Biochemist: The target is an ASCH domain-containing protein from Streptomycetaceae, with this sequence: MNHIDVRVLTLRQPWASCIAYGTKRIDNRPQSTDYRGIVLVHAGPNTDHTAWNLPLTRPFLRRPLPSTAILAVALLEDCHPDDGYCTLWSAHERWHWRLTRVVPLVRPVPCPGATNRLWTPPAPLLAHPRICEALEAARA

The starting design is a 74-residue minibinder: MESLEEKFVQKYMKIEKAYQEYRELNGDDKEIRERIIKLAKKLIKELKPHVKDSKIYKKMYKFLKKMLKEVKKQ

Here is the predicted structure of the unmutated complex.
Amino acid sequence: MNHIDVRVLTLRQPWASCIAYGTKRIDNRPQSTDYRGIVLVHAGPNTDHTAWNLPLTRPFLRRPLPSTAILAVALLEDCHPDDGYCTLWSAHERWHWRLTRVVPLVRPVPCPGATNRLWTPPAPLLAHPRICEALEAARA
Amino acid sequence: MESLEEKFVQKYMKIEKAYQEYRELNGDDKEIRERIIKLAKKLIKELKPHVKDSKIYKKMYKFLKKMLKEVKKQ
Repeated sequence: MNHIDVRVLTLRQPWASCIAYGTKRIDNRPQSTDYRGIVLVHAGPNTDHTAWNLPLTRPFLRRPLPSTAILAVALLEDCHPDDGYCTLWSAHERWHWRLTRVVPLVRPVPCPGATNRLWTPPAPLLAHPRICEALEAARA
Repeated sequence: MESLEEKFVQKYMKIEKAYQEYRELNGDDKEIRERIIKLAKKLIKELKPHVKDSKIYKKMYKFLKKMLKEVKKQ
């Protein structure tokens, strides 16, 4: 059995789609994390309505927004306070969780929400064929 | 039918995606580097008359100049 250090990173829409299908590579959080490694980018059931008036999100609001699904695989490589290399996606007074190597899944994989923002995927999720394929590609 | 803002955002995201790829290769791709330089210089010129019109244009202008500076380093 392959023991993979993988987490699920849950975001509200449209932010999950902005990461998976756009150029958003910073997740803005009130807290830091020591986790570094592979994350499954997960769209939770809820939406962030403050995003509807932002120019950067507008292209994603004109297309379907998957919810309760894994959209992509990425690498959580860095976590820094709002005082470093900021992008157009960064928010003030937040920790910036930086993602790289974002690869969208061929199709989203249904995945119910969880209460935590960063959590350990259950074994059935890791066994899903599209998740397995994406994880193998991310390690190559 | 796309607004000017939408067109600028699309052009910016194209450049930002190329910049992200360049960074993931640790700057080891001359073709991506030259593409970023060409596209960023063009968009900077297009944005400059509009930077007072919106904070998003001013931020795009700022970050494009930063990307260009980083990409030109050895």

What site does it occupy?

Structural biologist: A helical stretch of the target offers nonpolar P55, L56, P59 and F60, and a loop presents Y85 through W89. A more polar region includes T23, R25, R98 and R101. The binder lays its first and third helices across this surface. All structures here are computed, and each gain or loss in binding is a prediction model's assessment of the interface, not a measurement.

Biochemist: Each round changes the best binder so far, which we'll call the reference. What does E5T do?

Structural biologist: Computed binding stays about level, so E5 remains. In the first helix, this glutamate rests against target P55 and forms a salt bridge with R58. Threonine keeps only the P55 contact, suggesting that the charge pair contributes little.

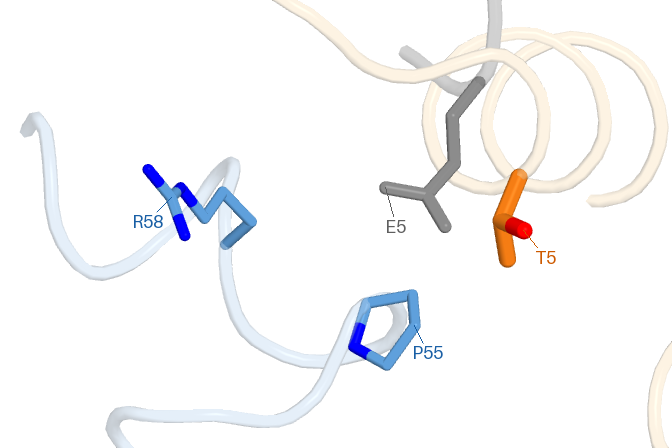
E5T near target P55 and R58, with the old side chain gray, the new one orange and target residues blue. Dashes in these pictures mark polar contacts in a single prediction; the description keeps to bonds found in a majority of the models.

Biochemist: What about E16P, further along that helix?

Structural biologist: It is a far poorer predicted binder. E16 lies against target T23 and hydrogen-bonds to it, whereas the proline variant cannot be placed reliably. Proline lacks that bonding group and tends to disrupt helices, so either effect could be responsible.

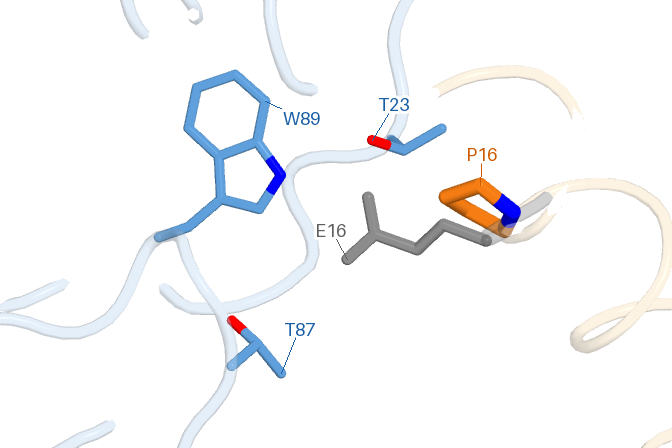
E16P laid onto the earlier design's pose, with target T23, T87 and W89.

Biochemist: How do I56W, F63D and K66V fare together in the third helix?

Structural biologist: Computed binding drops sharply. Tryptophan keeps the isoleucine's contacts with target P55 and L56 and adds L54 and L88. But where F63 sits against target C86, T87 and L88, aspartate only skims the loop, and V66 loses the lysine's faint touch on Y85 and C86. Replacing an aromatic ring with a charge beside nonpolar groups may be costly, though this round cannot separate the changes.

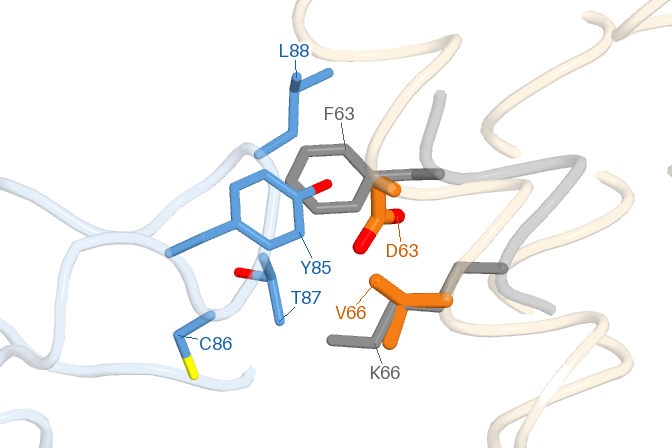
F63D and K66V beside target Y85, C86, T87 and L88.

Biochemist: And Q20T, in the first helix?

Structural biologist: It scores far below the reference. Q20 hydrogen-bonds to the backbone of target T23, and with threonine no dependable binding arrangement emerges. A short, beta-branched side chain may fail to reach that backbone, and it also suits a helix less well.

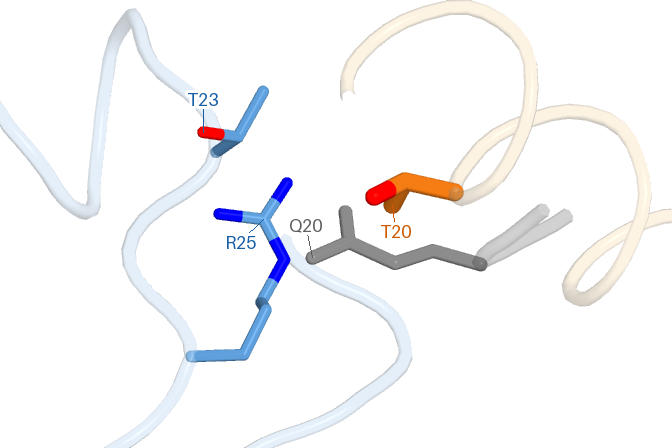
Q20T with target T23 and R25.

Biochemist: What happens with E16W?

Structural biologist: It is computed to be strongly unfavorable. The model no longer settles on how the binder sits. Tryptophan cannot accept a hydrogen bond from target T23 as glutamate can, and its bulk may be hard to accommodate.

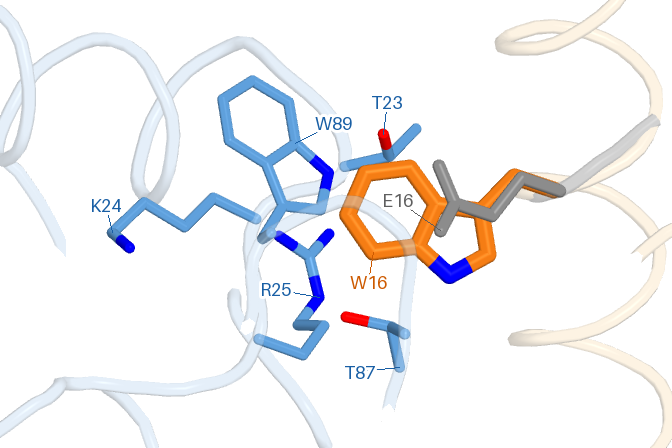
E16W overlaid on the earlier pose, near target T23, K24, R25, T87 and W89.

Biochemist: And E16N?

Structural biologist: Computed binding again falls steeply, and the binder's placement is uncertain. Asparagine is polar, but shorter than glutamate and neutral, so polarity alone seems insufficient opposite target T23.

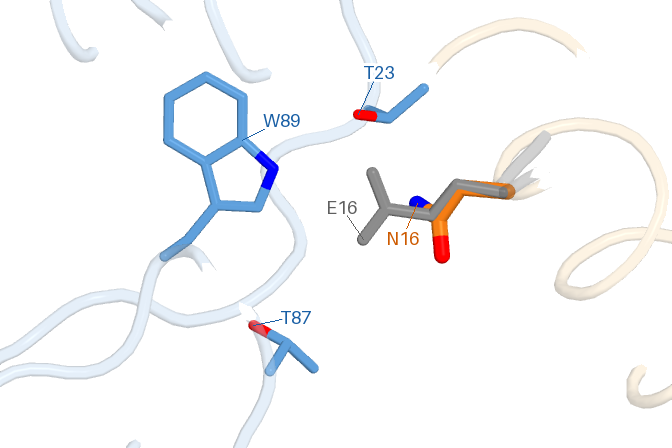
E16N overlaid on the earlier pose, near target T23, T87 and W89.

Biochemist: What comes of combining V9F, E24D and I56M?

Structural biologist: A much poorer predicted binder. In the reference, V9 and I56 both meet target P55 and L56, while E24 hydrogen-bonds to the backbone of target R101. The variant has no trustworthy pose to compare. Phenylalanine might crowd the space that valine fills, but none of the changes can be singled out.

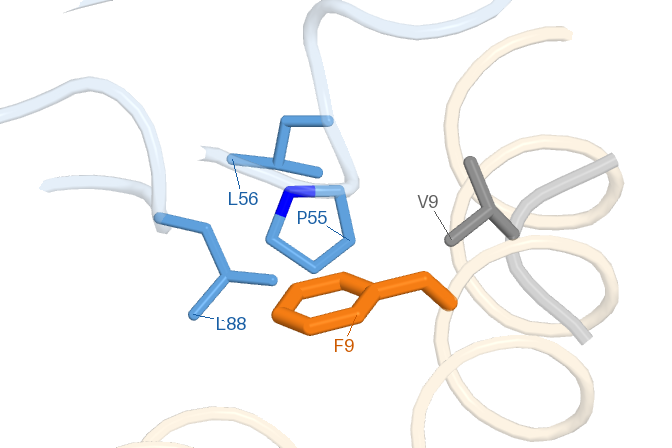
V9F with target P55, L56 and L88.

Biochemist: How does I56F do alone?

Structural biologist: It is a better predicted binder and becomes the reference. Phenylalanine retains target P55 and L56 and also reaches L88, plausibly helping by bridging the target's helical patch and its loop. Elsewhere, binder M13 gains contact with target F60, and binder K59 leans on target Y85 and hydrogen-bonds to it.

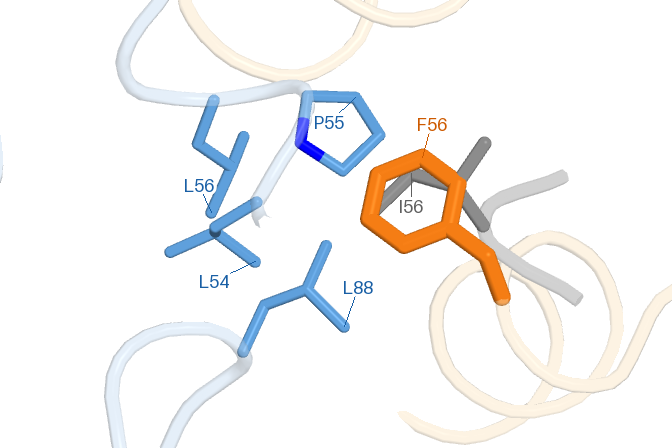
I56F among target L54, P55, L56 and L88.

Biochemist: What does Q20N do on that background?

Structural biologist: Computed binding goes up, and N20 is carried forward with F56. Both amides hydrogen-bond to the backbone of target T23. The shorter one may do so with less flexibility to lose, while keeping the amide that threonine lacks. Binder Y12 also gains target L56, but binder K59 draws away from target Y85 and L88, and binder R23 nears the similarly charged target R98. The contacts alone don't clearly explain the gain.

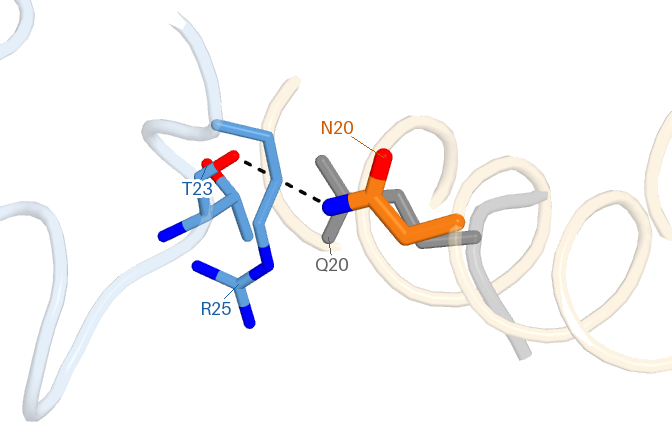
Q20N with target T23 and R25.

Biochemist: And K59S, in the third helix?

Structural biologist: It scores about even with the reference and is not kept. Lysine and serine each only graze target L88, so there seems little to lose here. Binder F63 gains contact with that leucine, without evident benefit.

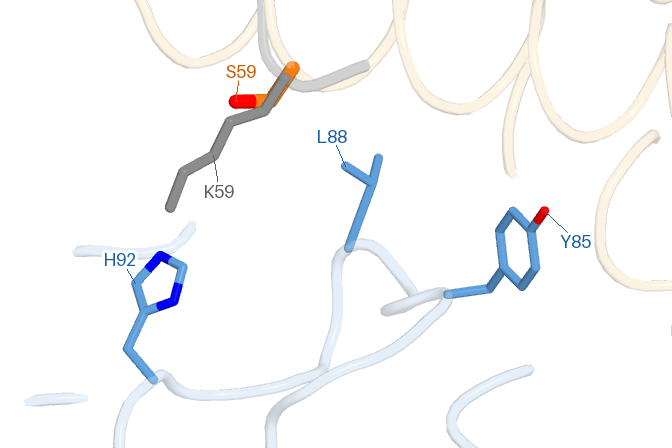
K59S near target Y85, L88 and H92.

Biochemist: What about S3G, E16L and F63H together?

Structural biologist: The combination is computed to be highly unfavorable. Binder position 3 lies in a loop and has no lasting target contact either way. H63 keeps the phenylalanine's contacts with target C86 and T87 and adds a hydrogen bond to the C86 backbone. L16 still touches target T23, but loses the hydrogen bonds that E16 makes in this reference to T23 and W89. Given the earlier rounds, that loss is the likeliest cause, although it isn't isolated and other contacts shift too.

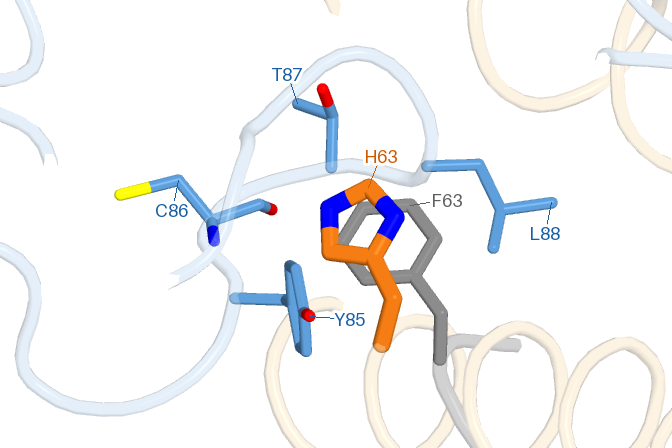
F63H beside target Y85, C86, T87 and L88.

Biochemist: How does F63V compare?

Structural biologist: Computed binding is essentially unchanged, so the reference stands. Phenylalanine meets target C86 and T87, while valine meets Y85, T87 and L88. Among other shifts, binder Y12 gains a hydrogen bond to the target's L88 backbone, and binder F56 loses target L56. The loop apparently accepts a smaller nonpolar partner.

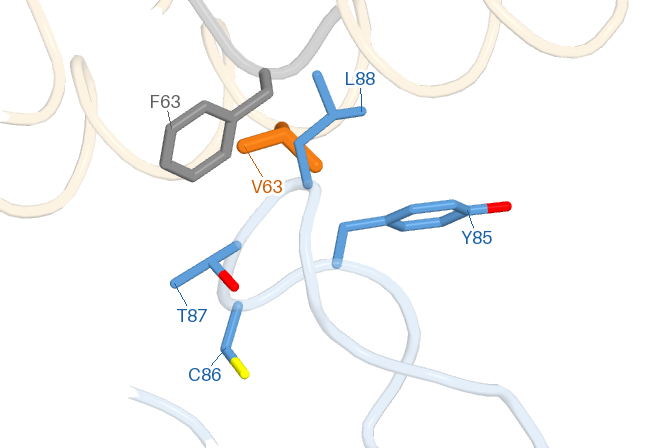
F63V beside target Y85, C86, T87 and L88.

Biochemist: And F56L?

Structural biologist: It scores below the reference, so F56 stays. The ring here covers target L54, P55 and L56, whereas leucine touches P55 and L88. Binder Y12 also loses target L56. With both isoleucine and leucine trailing phenylalanine, a broad, flat side chain seems to suit this patch, though tryptophan's own effect remains unknown.

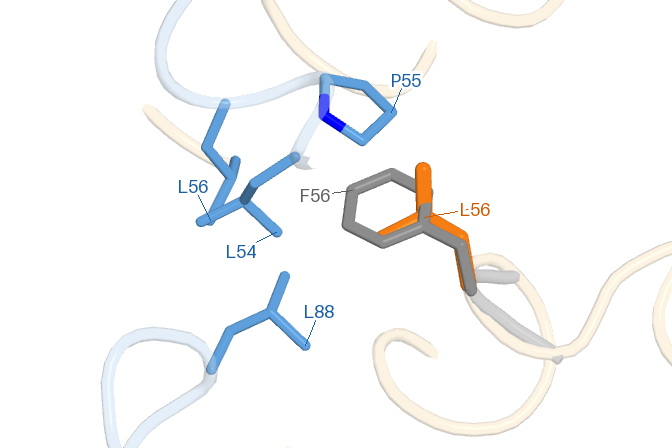
F56L among target L54, P55, L56 and L88.

Biochemist: What does E24H do, late in the first helix?

Structural biologist: Computed binding goes down. Glutamate hydrogen-bonds to target T100 and the R101 backbone, while histidine merely rests against R101. Losing those bonds, and a negative charge near an arginine, probably accounts for the decline.

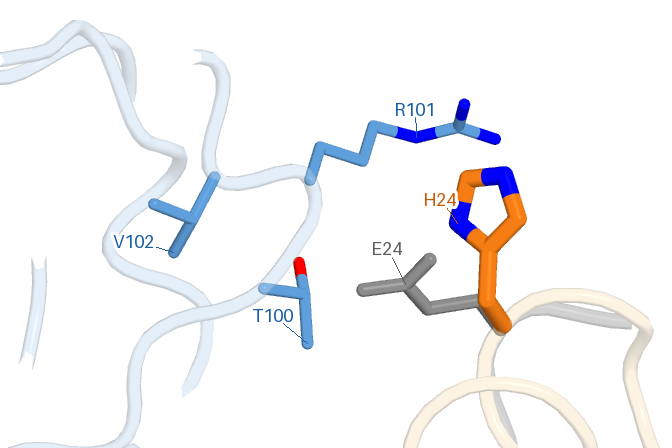
E24H with target T100, R101 and V102.

Biochemist: How about E16S?

Structural biologist: It is a far poorer predicted binder. Serine still touches target T23 and hydrogen-bonds to it, but the bond to W89 is gone. This suggests that the position needs glutamate's reach and carboxylate to engage both partners, which fits every other replacement tried there.

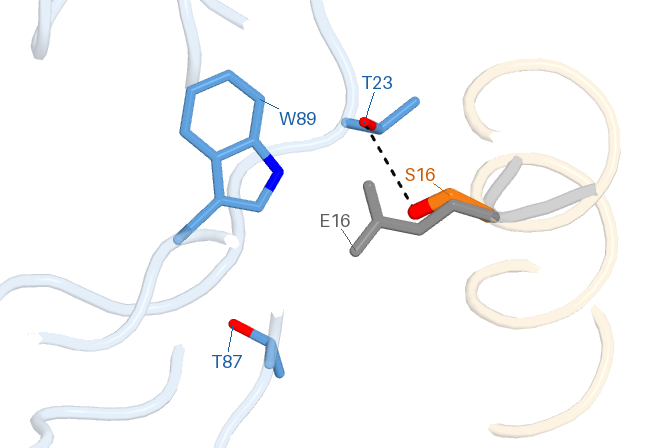
E16S with target T23, T87 and W89.

Biochemist: And E6M, early in the first helix?

Structural biologist: It scores roughly level with the reference and is not adopted. A salt bridge to target R62 gives way to methionine lying against R58 and P59, and binder V9 also picks up target P59. The exchange may balance out, or neither interaction may matter much.

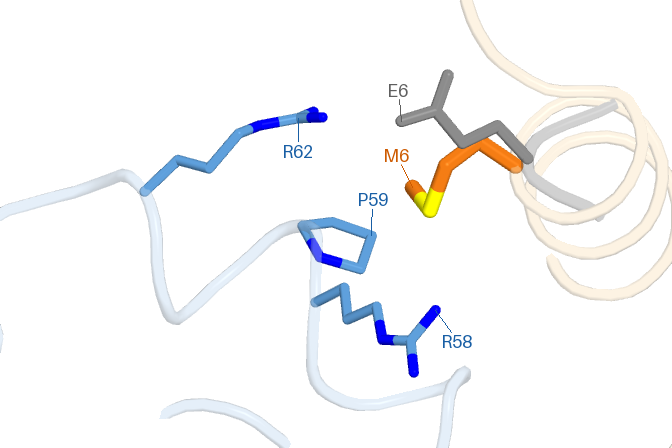
E6M near target R58, P59 and R62.

Biochemist: What about E6D?

Structural biologist: It is computed to be about neutral, so E6 stays. Aspartate pairs with target R58 as well as R62. As at binder position 5, salt bridges along this edge seem to have little influence, perhaps because water competes for the charges.

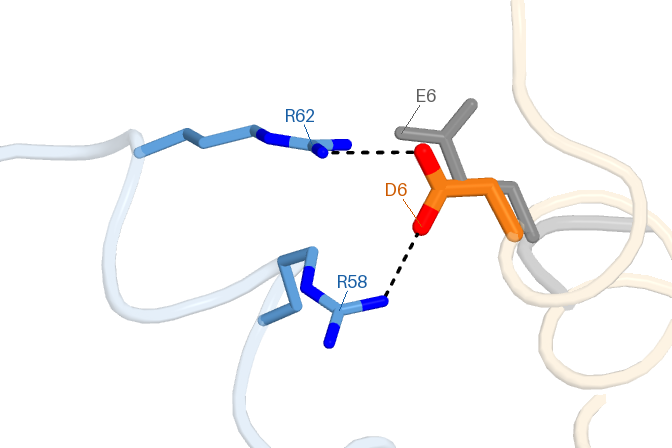
E6D near target R58 and R62.

Biochemist: What comes of combining M13I, E24D and F63V?

Structural biologist: It scores above the reference, and all three changes are kept. In the first helix, M13 contacts target F60 and W89, while isoleucine sits against P59 and F60. D24 gives up the hydrogen bond to target T100 but preserves the one to the R101 backbone and nestles against that residue. V63 trades target C86 for Y85 and L88, retaining T87. Binder Y12 also gains its bond to the target's L88 backbone, while binder E6 loses its salt bridge.

Since F63V alone is neutral, the gain may come from the other changes or from the combination. E24D also belongs to the earlier unfavorable trio, so a poor combined result need not condemn each member.

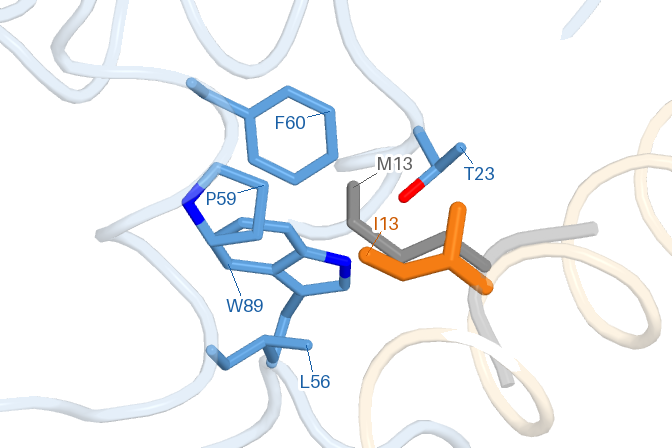
M13I with target T23, L56, P59, F60 and W89.

Biochemist: Which design is best overall?

Structural biologist: That one, carrying M13I, Q20N, E24D, I56F and F63V. It is a far better predicted binder than the start, with a confidently modelled interface. Its sequence is: MESLEEKFVQKYIKIEKAYNEYRDLNGDDKEIRERIIKLAKKLIKELKPHVKDSKFYKKMYKVLKKMLKEVKKQ

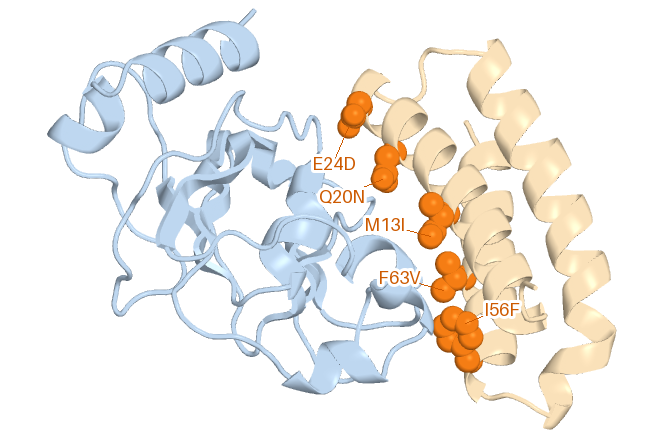
The final complex, with the target pale blue, the binder pale orange and side chains that differ from the start as orange spheres.

Biochemist: So what does this target want from a binder?

Structural biologist: The predictions favor precise polar contacts along the binder's first helix. The clearest is glutamate at 16, linking target T23 and W89. They also favor a short amide at 20 for the target's T23 backbone and an acidic residue at 24 for its R101 backbone.

Alongside these, they favor nonpolar coverage: phenylalanine at binder position 56 against target P55 and its neighbors, with binder V9, Y12 and I13 spread over target L56, P59, F60 and L88. At binder position 63, either valine or phenylalanine suits the target's Y85 to L88 loop. Binder positions 5, 6 and 59 tolerate the changes tried.

The predictions argue against replacing E16, and against threonine at 20, histidine at 24 or a smaller aliphatic residue at 56. Bulk at 9 and a negative charge at 63 are also suspect, though that evidence comes only from combined changes.